# Side-chain changes in a minibinder for phosphoglycolate phosphatase

A tryptophan projects from a helix of the target, phosphoglycolate phosphatase from Silvanigrellales, close to several charged side chains. A 63-residue helical minibinder was modelled against this surface. All structures and binding changes described here were predicted by computation, and none was observed experimentally.

Target sequence: MNNLKQTILNKKAILWDFDGCLCDSERIHFLAYEKAFMQYNHILNEHEYYETFTHTGGGVSKEIEKYNIKCDPDLIRKEKAKYYWQLISDYQAKIYPEIPEILSILNKKGIINAIASNSPANEINLILSQHKSENLPIDMIVGLEQGMRKKPFPDLYNKAISQLGIEPSEALVIEDSERGLIAAHEAGCESVWVKTSLNIRFETKTSYISRLTHAEILSALK

Starting binder: MIDKMIFFLKFFRFSEENVEEIIEEVKRRAKDEDTLADAFFDILDERAEQNPALYDFIFNDSD

The predicted pose of the binder on its target:
Amino acid sequence: MNNLKQTILNKKAILWDFDGCLCDSERIHFLAYEKAFMQYNHILNEHEYYETFTHTGGGVSKEIEKYNIKCDPDLIRKEKAKYYWQLISDYQAKIYPEIPEILSILNKKGIINAIASNSPANEINLILSQHKSENLPIDMIVGLEQGMRKKPFPDLYNKAISQLGIEPSEALVIEDSERGLIAAHEAGCESVWVKTSLNIRFETKTSYISRLTHAEILSALK
Amino acid sequence: MIDKMIFFLKFFRFSEENVEEIIEEVKRRAKDEDTLADAFFDILDERAEQNPALYDFIFNDSD
């Protein structure tokens, strides 16, 4: 814990993953996919979902192949987008309860909080607009754009580092997924693998300096 | 529902005039209150080619 505190406080910036890291939105993505697949008489298993869609990847196409579902992948994505919009419009996407205090501590110490996410910036800003009362000091948002490669490619982290004008070694990545940890490694950044109920049993060969809950990260900073 | 659609459209940088136009079309296409969201997303899909951020929201597998 003391070594982690020093590691964090020696950084110029923390590069945060958004979905499943700052925001409990991976559950919202699951619920939307669950509704979309149910229209085709397929019950999406929540645990398998996080492994296939979040941790290792492959998503809709792998689920369809695995269970031989007769549907157009793009139709599933479109229906999922509709249900997802309904859920976030009903304020169902929650910021993890420790995050406001974590961001505040970092901000007060002059450490930059940036988001680097496979989600588009407009989607992130929509969700954050619903949480303004929680005082979330976020200095930069790098969302997915046309021409960028998604995590596990380093593109999002490389862009954040470049825009901040810092070296990769001066940033710490906080991620919830193997794809994100690989992206951080490829960008030359150290990383913390945040532990959640959704990823607790997953393993990775990708390097990270610590695996911690949100509460443990907060405790280390106090 | 309609207020949520207007709020969403503003985040995707639709002009006030376009927002009004889209909402009127949603009302014309929807059979009842239960089909407003379906009509809305049909219209968004049609417009997605001209709005990359909207296209990514609809079709980006962001998990």

In the starting model, that tryptophan, W85, touched binder residues M1, M5, F8, F40, F41 and F57. A script chose the changes, and each variant was made from the parent sequence, meaning the best design up to that point.

## 1. F11A

Binder F11, in helix 1, lay against target N125, L126 and S129, and its backbone hydrogen-bonded to N122. Relative to the parent sequence, F11A made a better predicted binder and was kept. Alanine retained only the backbone bond, while binder A53, D56 and D61 gained contacts with target N122, Q146 and R77, respectively. Removing the ring may have let the binder settle differently.

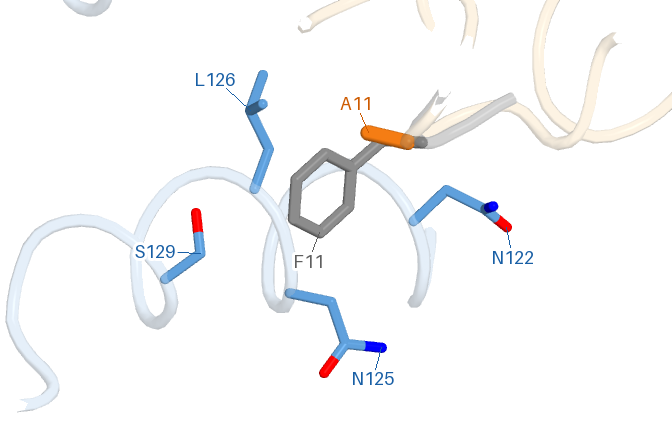
F11A, with the old side chain gray, the new one orange, and target N122, N125, L126 and S129 blue. Dashes in these pictures mark polar contacts in a single prediction; only those that persist from model to model count as bonds in the text.

## 2. F8P and N60M

Binder F8 rested on target W85 and L126, while N60, in the binder's tail, touched L144 and hydrogen-bonded to K150 and the N118 backbone. The pair was predicted to reduce affinity greatly and was discarded. No reliable pose emerged. Proline may have disrupted helix 1, and methionine lacks asparagine's hydrogen-bonding amide.

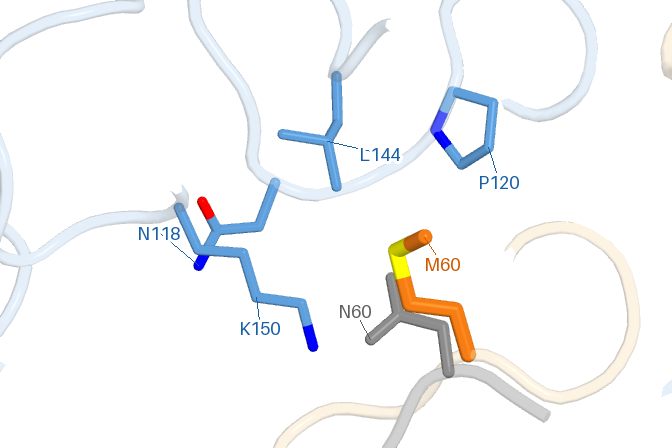
N60M with target N118, P120, L144 and K150.

## 3. M5R and F59T

Binder M5 touched target W85, and F59, in helix 4, lay across target D74, R77 and K78. Engineered into the parent sequence, these changes sharply loosened modelled binding and were dropped. The binder could not be placed confidently. Both substitutions removed hydrophobic surface, so either could have been responsible.

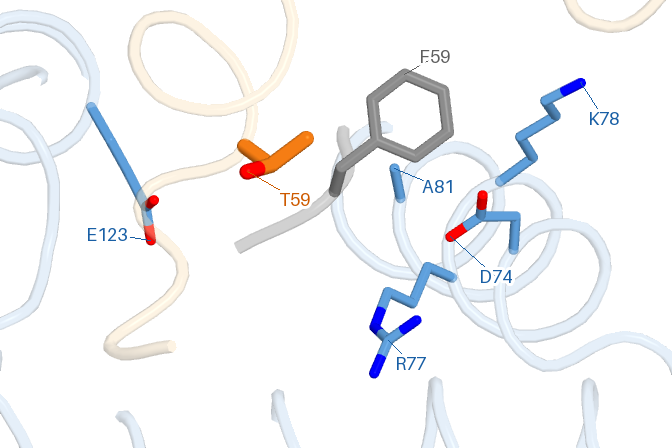
F59T, overlaid on the earlier design's pose, with target D74, R77 and K78.

## 4. F59E

Besides packing across target D74, R77 and K78, binder F59 made a backbone hydrogen bond to R77. F59E alone made a far poorer predicted binder and was rejected. Its pose was uncertain, but the nearby positive charges apparently could not make glutamate a substitute for the ring.

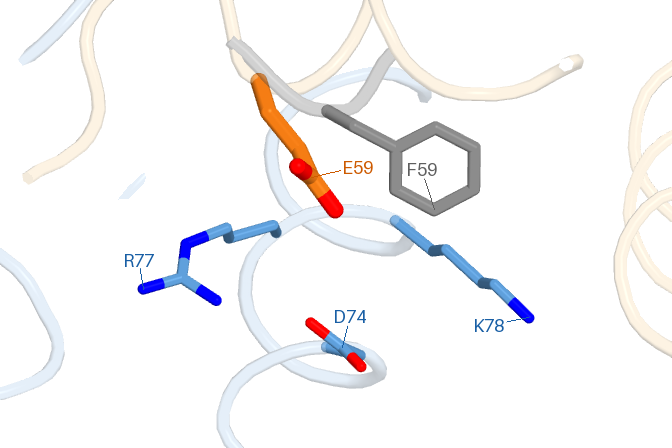
F59E with target D74, R77 and K78.

## 5. F12N and D61V

Binder F12 touched target N122, while binder D61 formed a salt bridge with R77 and hydrogen bonds with V60 and K150. The changes were predicted to reduce affinity severely and were not kept. No dependable pose was found, and the cost could have come from lost aromatic packing, lost charge pairing or both.

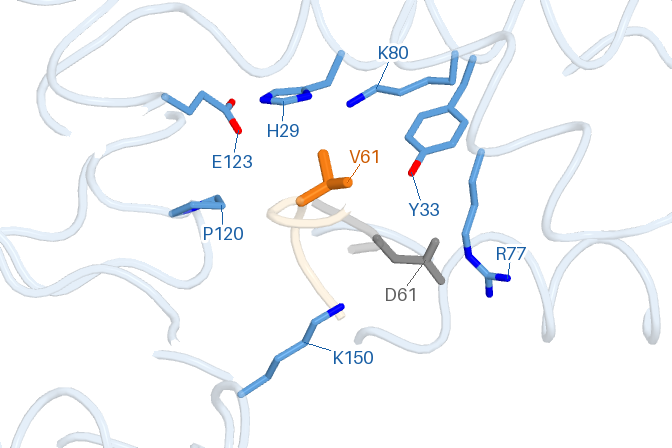
D61V, overlaid on the earlier design's pose, with target Y33, R77 and K150.

## 6. F8E and A11Y

Binder F8 contacted target W85 and L126, whereas A11 offered only its backbone bond to target N122. Together, the changes greatly loosened computed binding, and the parent sequence stood. The pose was unresolved. A charge on a hydrophobic patch was a plausible cause, although tyrosine's bulk may have contributed.

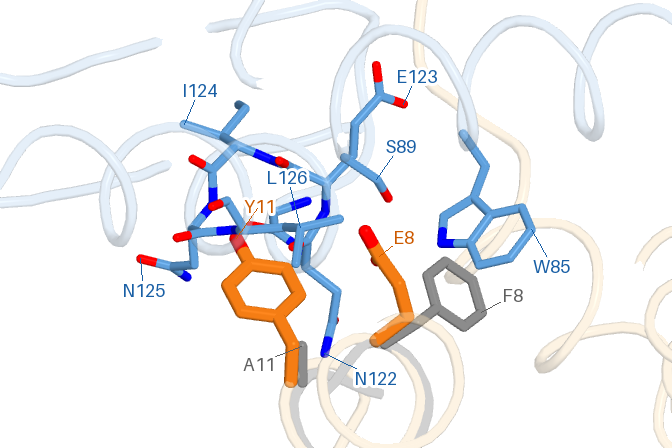
F8E and A11Y with target W85, N122, N125 and L126.

## 7. A53G and D63R

Binder A53 touched target N122. The binder's terminal D63 sat near the like-charged target E26 and made backbone hydrogen bonds to T54 and R179. The pair made a better predicted binder, and both changes were carried forward.

Glycine only grazed target P120 and N122. Arginine lay against target D19, H29 and S119 and formed a salt bridge with E123, though it also approached K80. A positive charge may have suited this acidic neighbourhood, but the variant did not separate the two effects.

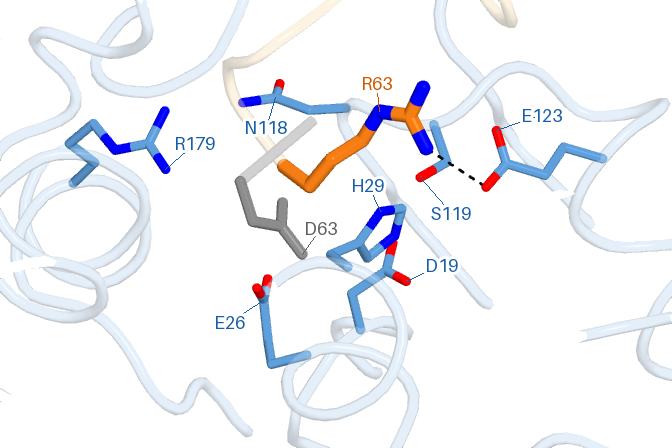
D63R with target D19, E26, H29, S119 and E123.

## 8. I43V and D56Y

Binder I43, in helix 3, had no persistent target contact, while D56, in helix 4, touched target P120 and L144. The changes were predicted to enhance affinity, and both entered the parent sequence.

Valine likewise made no lasting contact, but tyrosine extended the packing to target E145 and Q146. Elsewhere, binder D42 gained a salt bridge with target K78. Broader coverage of the target loop was a plausible benefit, although neither change was tested alone.

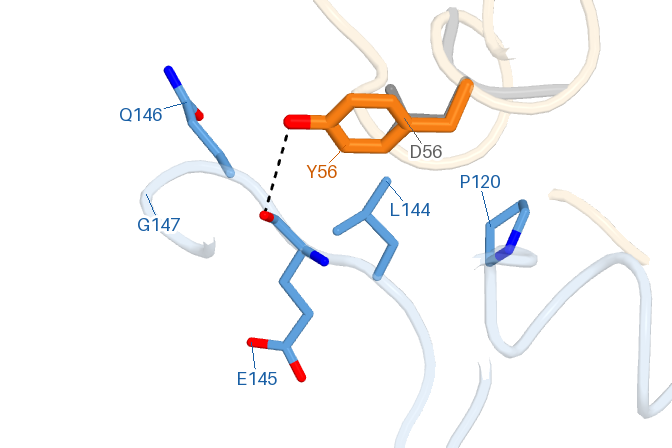
D56Y with target P120, L144, E145 and Q146.

## 9. G53A

Binder G53 only brushed target P120 and N122. Restoring alanine loosened predicted binding, so glycine stayed. The methyl group rested on N122 again, and the binder's tail gained polar contacts with target R179 and D19. These added contacts did not explain the decline.

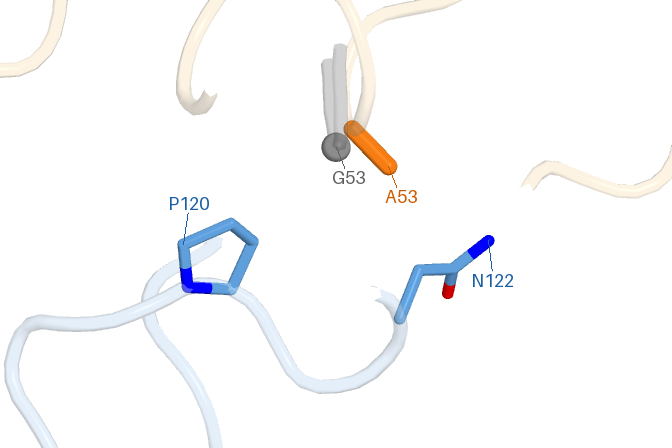
G53A with target P120 and N122.

## 10. F8W

Binder F8 lay against target W85 and L126. Relative to the parent sequence, F8W made a much poorer predicted binder and was discarded. Tryptophan touched the same residues, so the contacts gave no explanation, though its larger ring may have fitted less well.

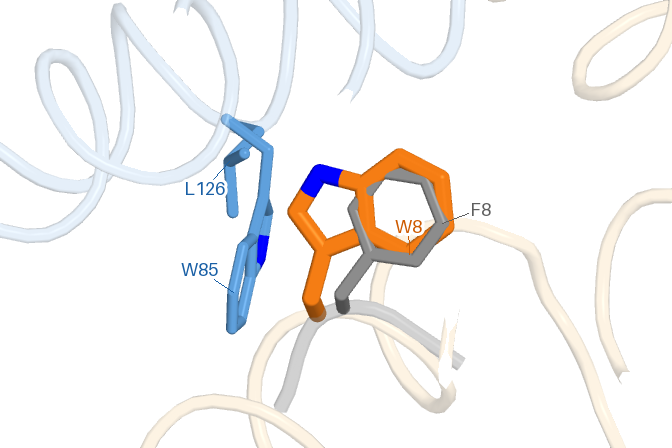
F8W with target W85 and L126.

## 11. D45A and G53A

Binder D45, in helix 3, formed a salt bridge with target K78, while G53 skimmed target P120 and N122. The pair was predicted to enhance affinity and was retained.

A45 still touched K78, and A53 met N122. Because G53A alone had been unfavorable in the same parent sequence, the gain pointed to D45A, at least in this combination. With binder D42 already paired with K78, a second carboxylate may not have repaid the cost of shedding its water.

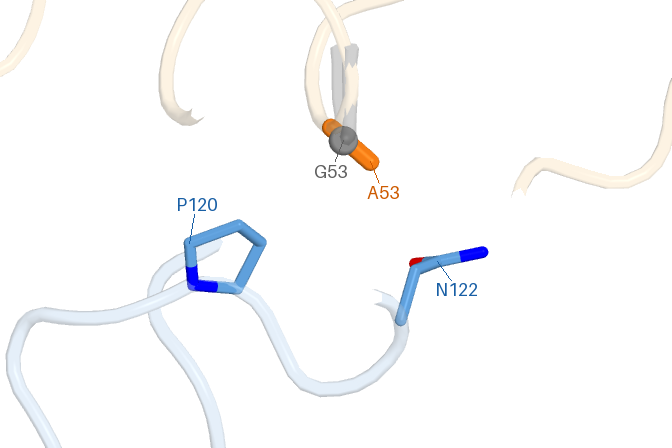
G53A beside target P120 and N122.

## 12. F41Y and F57Y

Binder F41, in helix 3, covered target A81, K82 and W85, and F57, in helix 4, met target A81, Y84, W85 and E123. Adding the two hydroxyl groups greatly loosened modelled binding, and neither was kept. Y41 held its contacts, but Y57 left the hydrophobic patch and touched only P120 and E123. That shift suggested trouble at position 57 without clearing position 41.

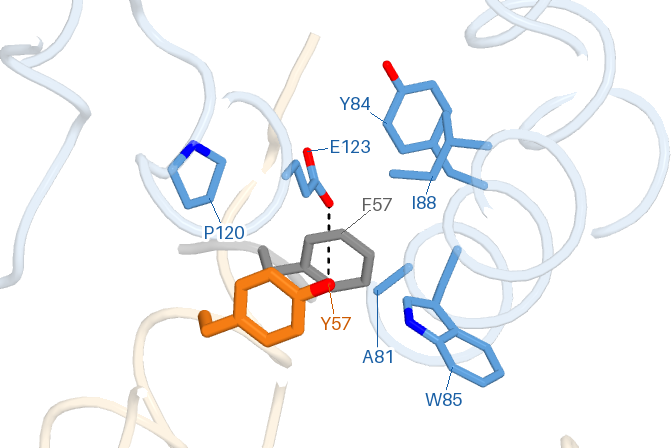
F57Y with target A81, Y84, W85, P120 and E123.

## 13. R13P and F57E

Binder R13, in a loop, scarcely reached target N122, whereas F57 occupied the target patch around Y84 and W85. The changes made a far poorer predicted binder and were dropped. Proline remained peripheral, and glutamate only grazed target P120 and N122. Lost aromatic packing seemed the likelier cause, although proline could also have altered the loop.

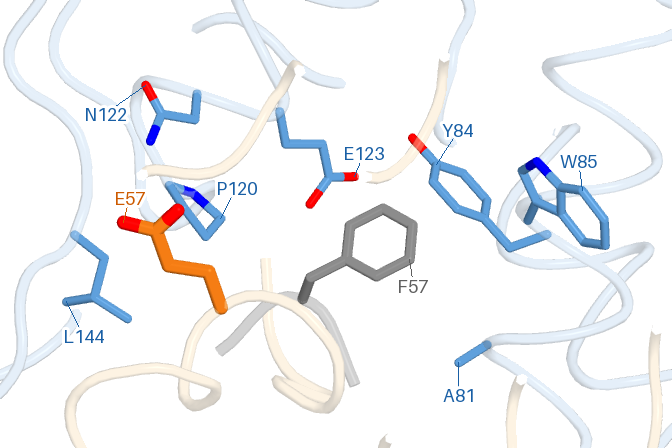
F57E with target Y84, W85, P120, N122 and E123.

## 14. A11H and P52S

Binder A11 bonded to target N122 through its backbone, and binder P52 rested on Q146. The pair was predicted to leave affinity about the same, so the parent sequence stood. Histidine added packing on target N125 and L126, while serine hardly reached Q146. The effects may have been small or may have cancelled.

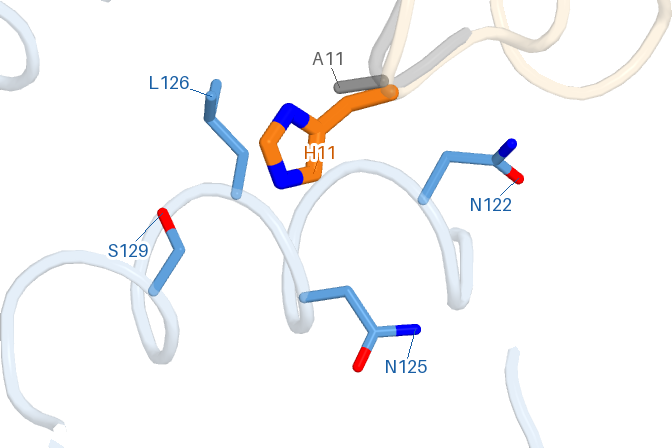
A11H with target N122, N125, L126 and S129.

## 15. F57M

Binder F57 contacted target A81, Y84, W85 and E123. Engineered into the parent sequence, F57M sharply loosened predicted binding and was rejected. Methionine reached Y84 and E123 but lost A81 and W85. Hydrophobicity alone therefore seemed insufficient, with the patch preferring a flat phenyl ring.

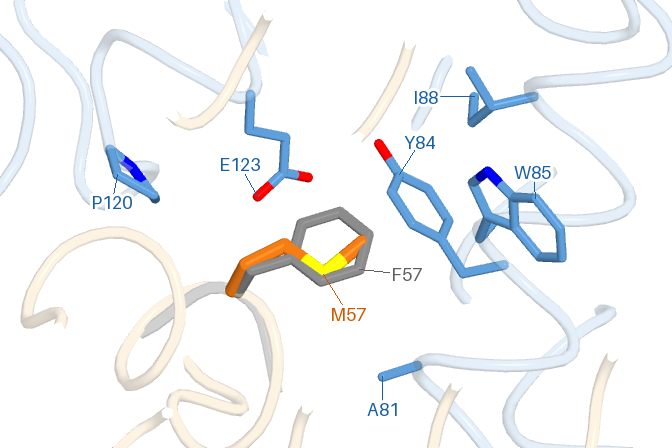
F57M with target A81, Y84, W85 and E123.

## 16. A11H and Y56L

Binder A11 made its backbone bond to target N122, and binder Y56 spanned P120, L144, E145 and Q146. The pair made a much poorer predicted binder and was discarded. Histidine again reached target N125 and L126, while leucine lost P120 and Q146. Since A11H had been tolerated alongside P52S, Y56L was the likelier cause, though it was not isolated.

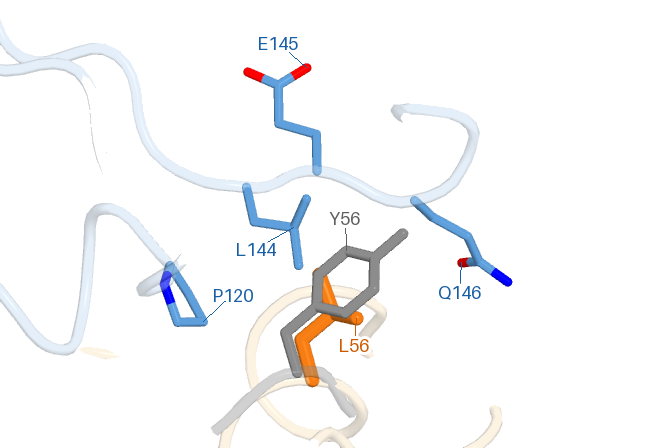
Y56L with target P120, L144, E145 and Q146.

## The resulting design

Variant 11 was the best overall, carrying F11A, I43V, D45A, D56Y and D63R, with position 53 back at alanine. Its interface was modelled with confidence, and its predicted binding was far better than that of the starting binder.

Final binder: MIDKMIFFLKAFRFSEENVEEIIEEVKRRAKDEDTLADAFFDVLAERAEQNPALYYFIFNDSR

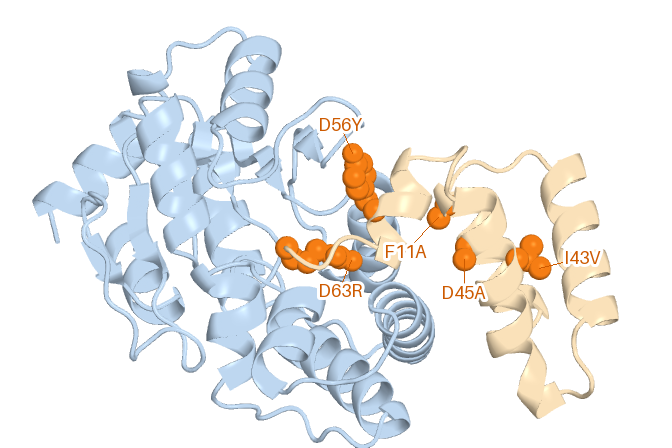
The final complex, with the target pale blue, the binder pale orange, and side chains that differ from the start as orange spheres.

## What this target wants from a binder

The predictions favored hydrophobic packing around target W85, supplied by binder M1, M5, F8, F40, F41 and F57. Single changes supported phenylalanine at positions 8 and 57, and also at 59, beside target D74 and R77. Alanine was preferred to phenylalanine at position 11 and apparently to aspartate at 45.

Paired changes gave less direct support for tyrosine at binder position 56, along the target's L144 to Q146 loop, and arginine at 63, near target E123. The favored design also held salt bridges from binder D38, D42 and D61 to target K82, K78 and R77, respectively, and hydrogen bonds from binder N60 to target N118 and K150.

The predictions argued against glutamate at binder positions 8, 57 and 59, most clearly at 59. They also warned against assuming that a conservative change is harmless, since F8W and F57M each kept a hydrophobic side chain yet lost much computed affinity.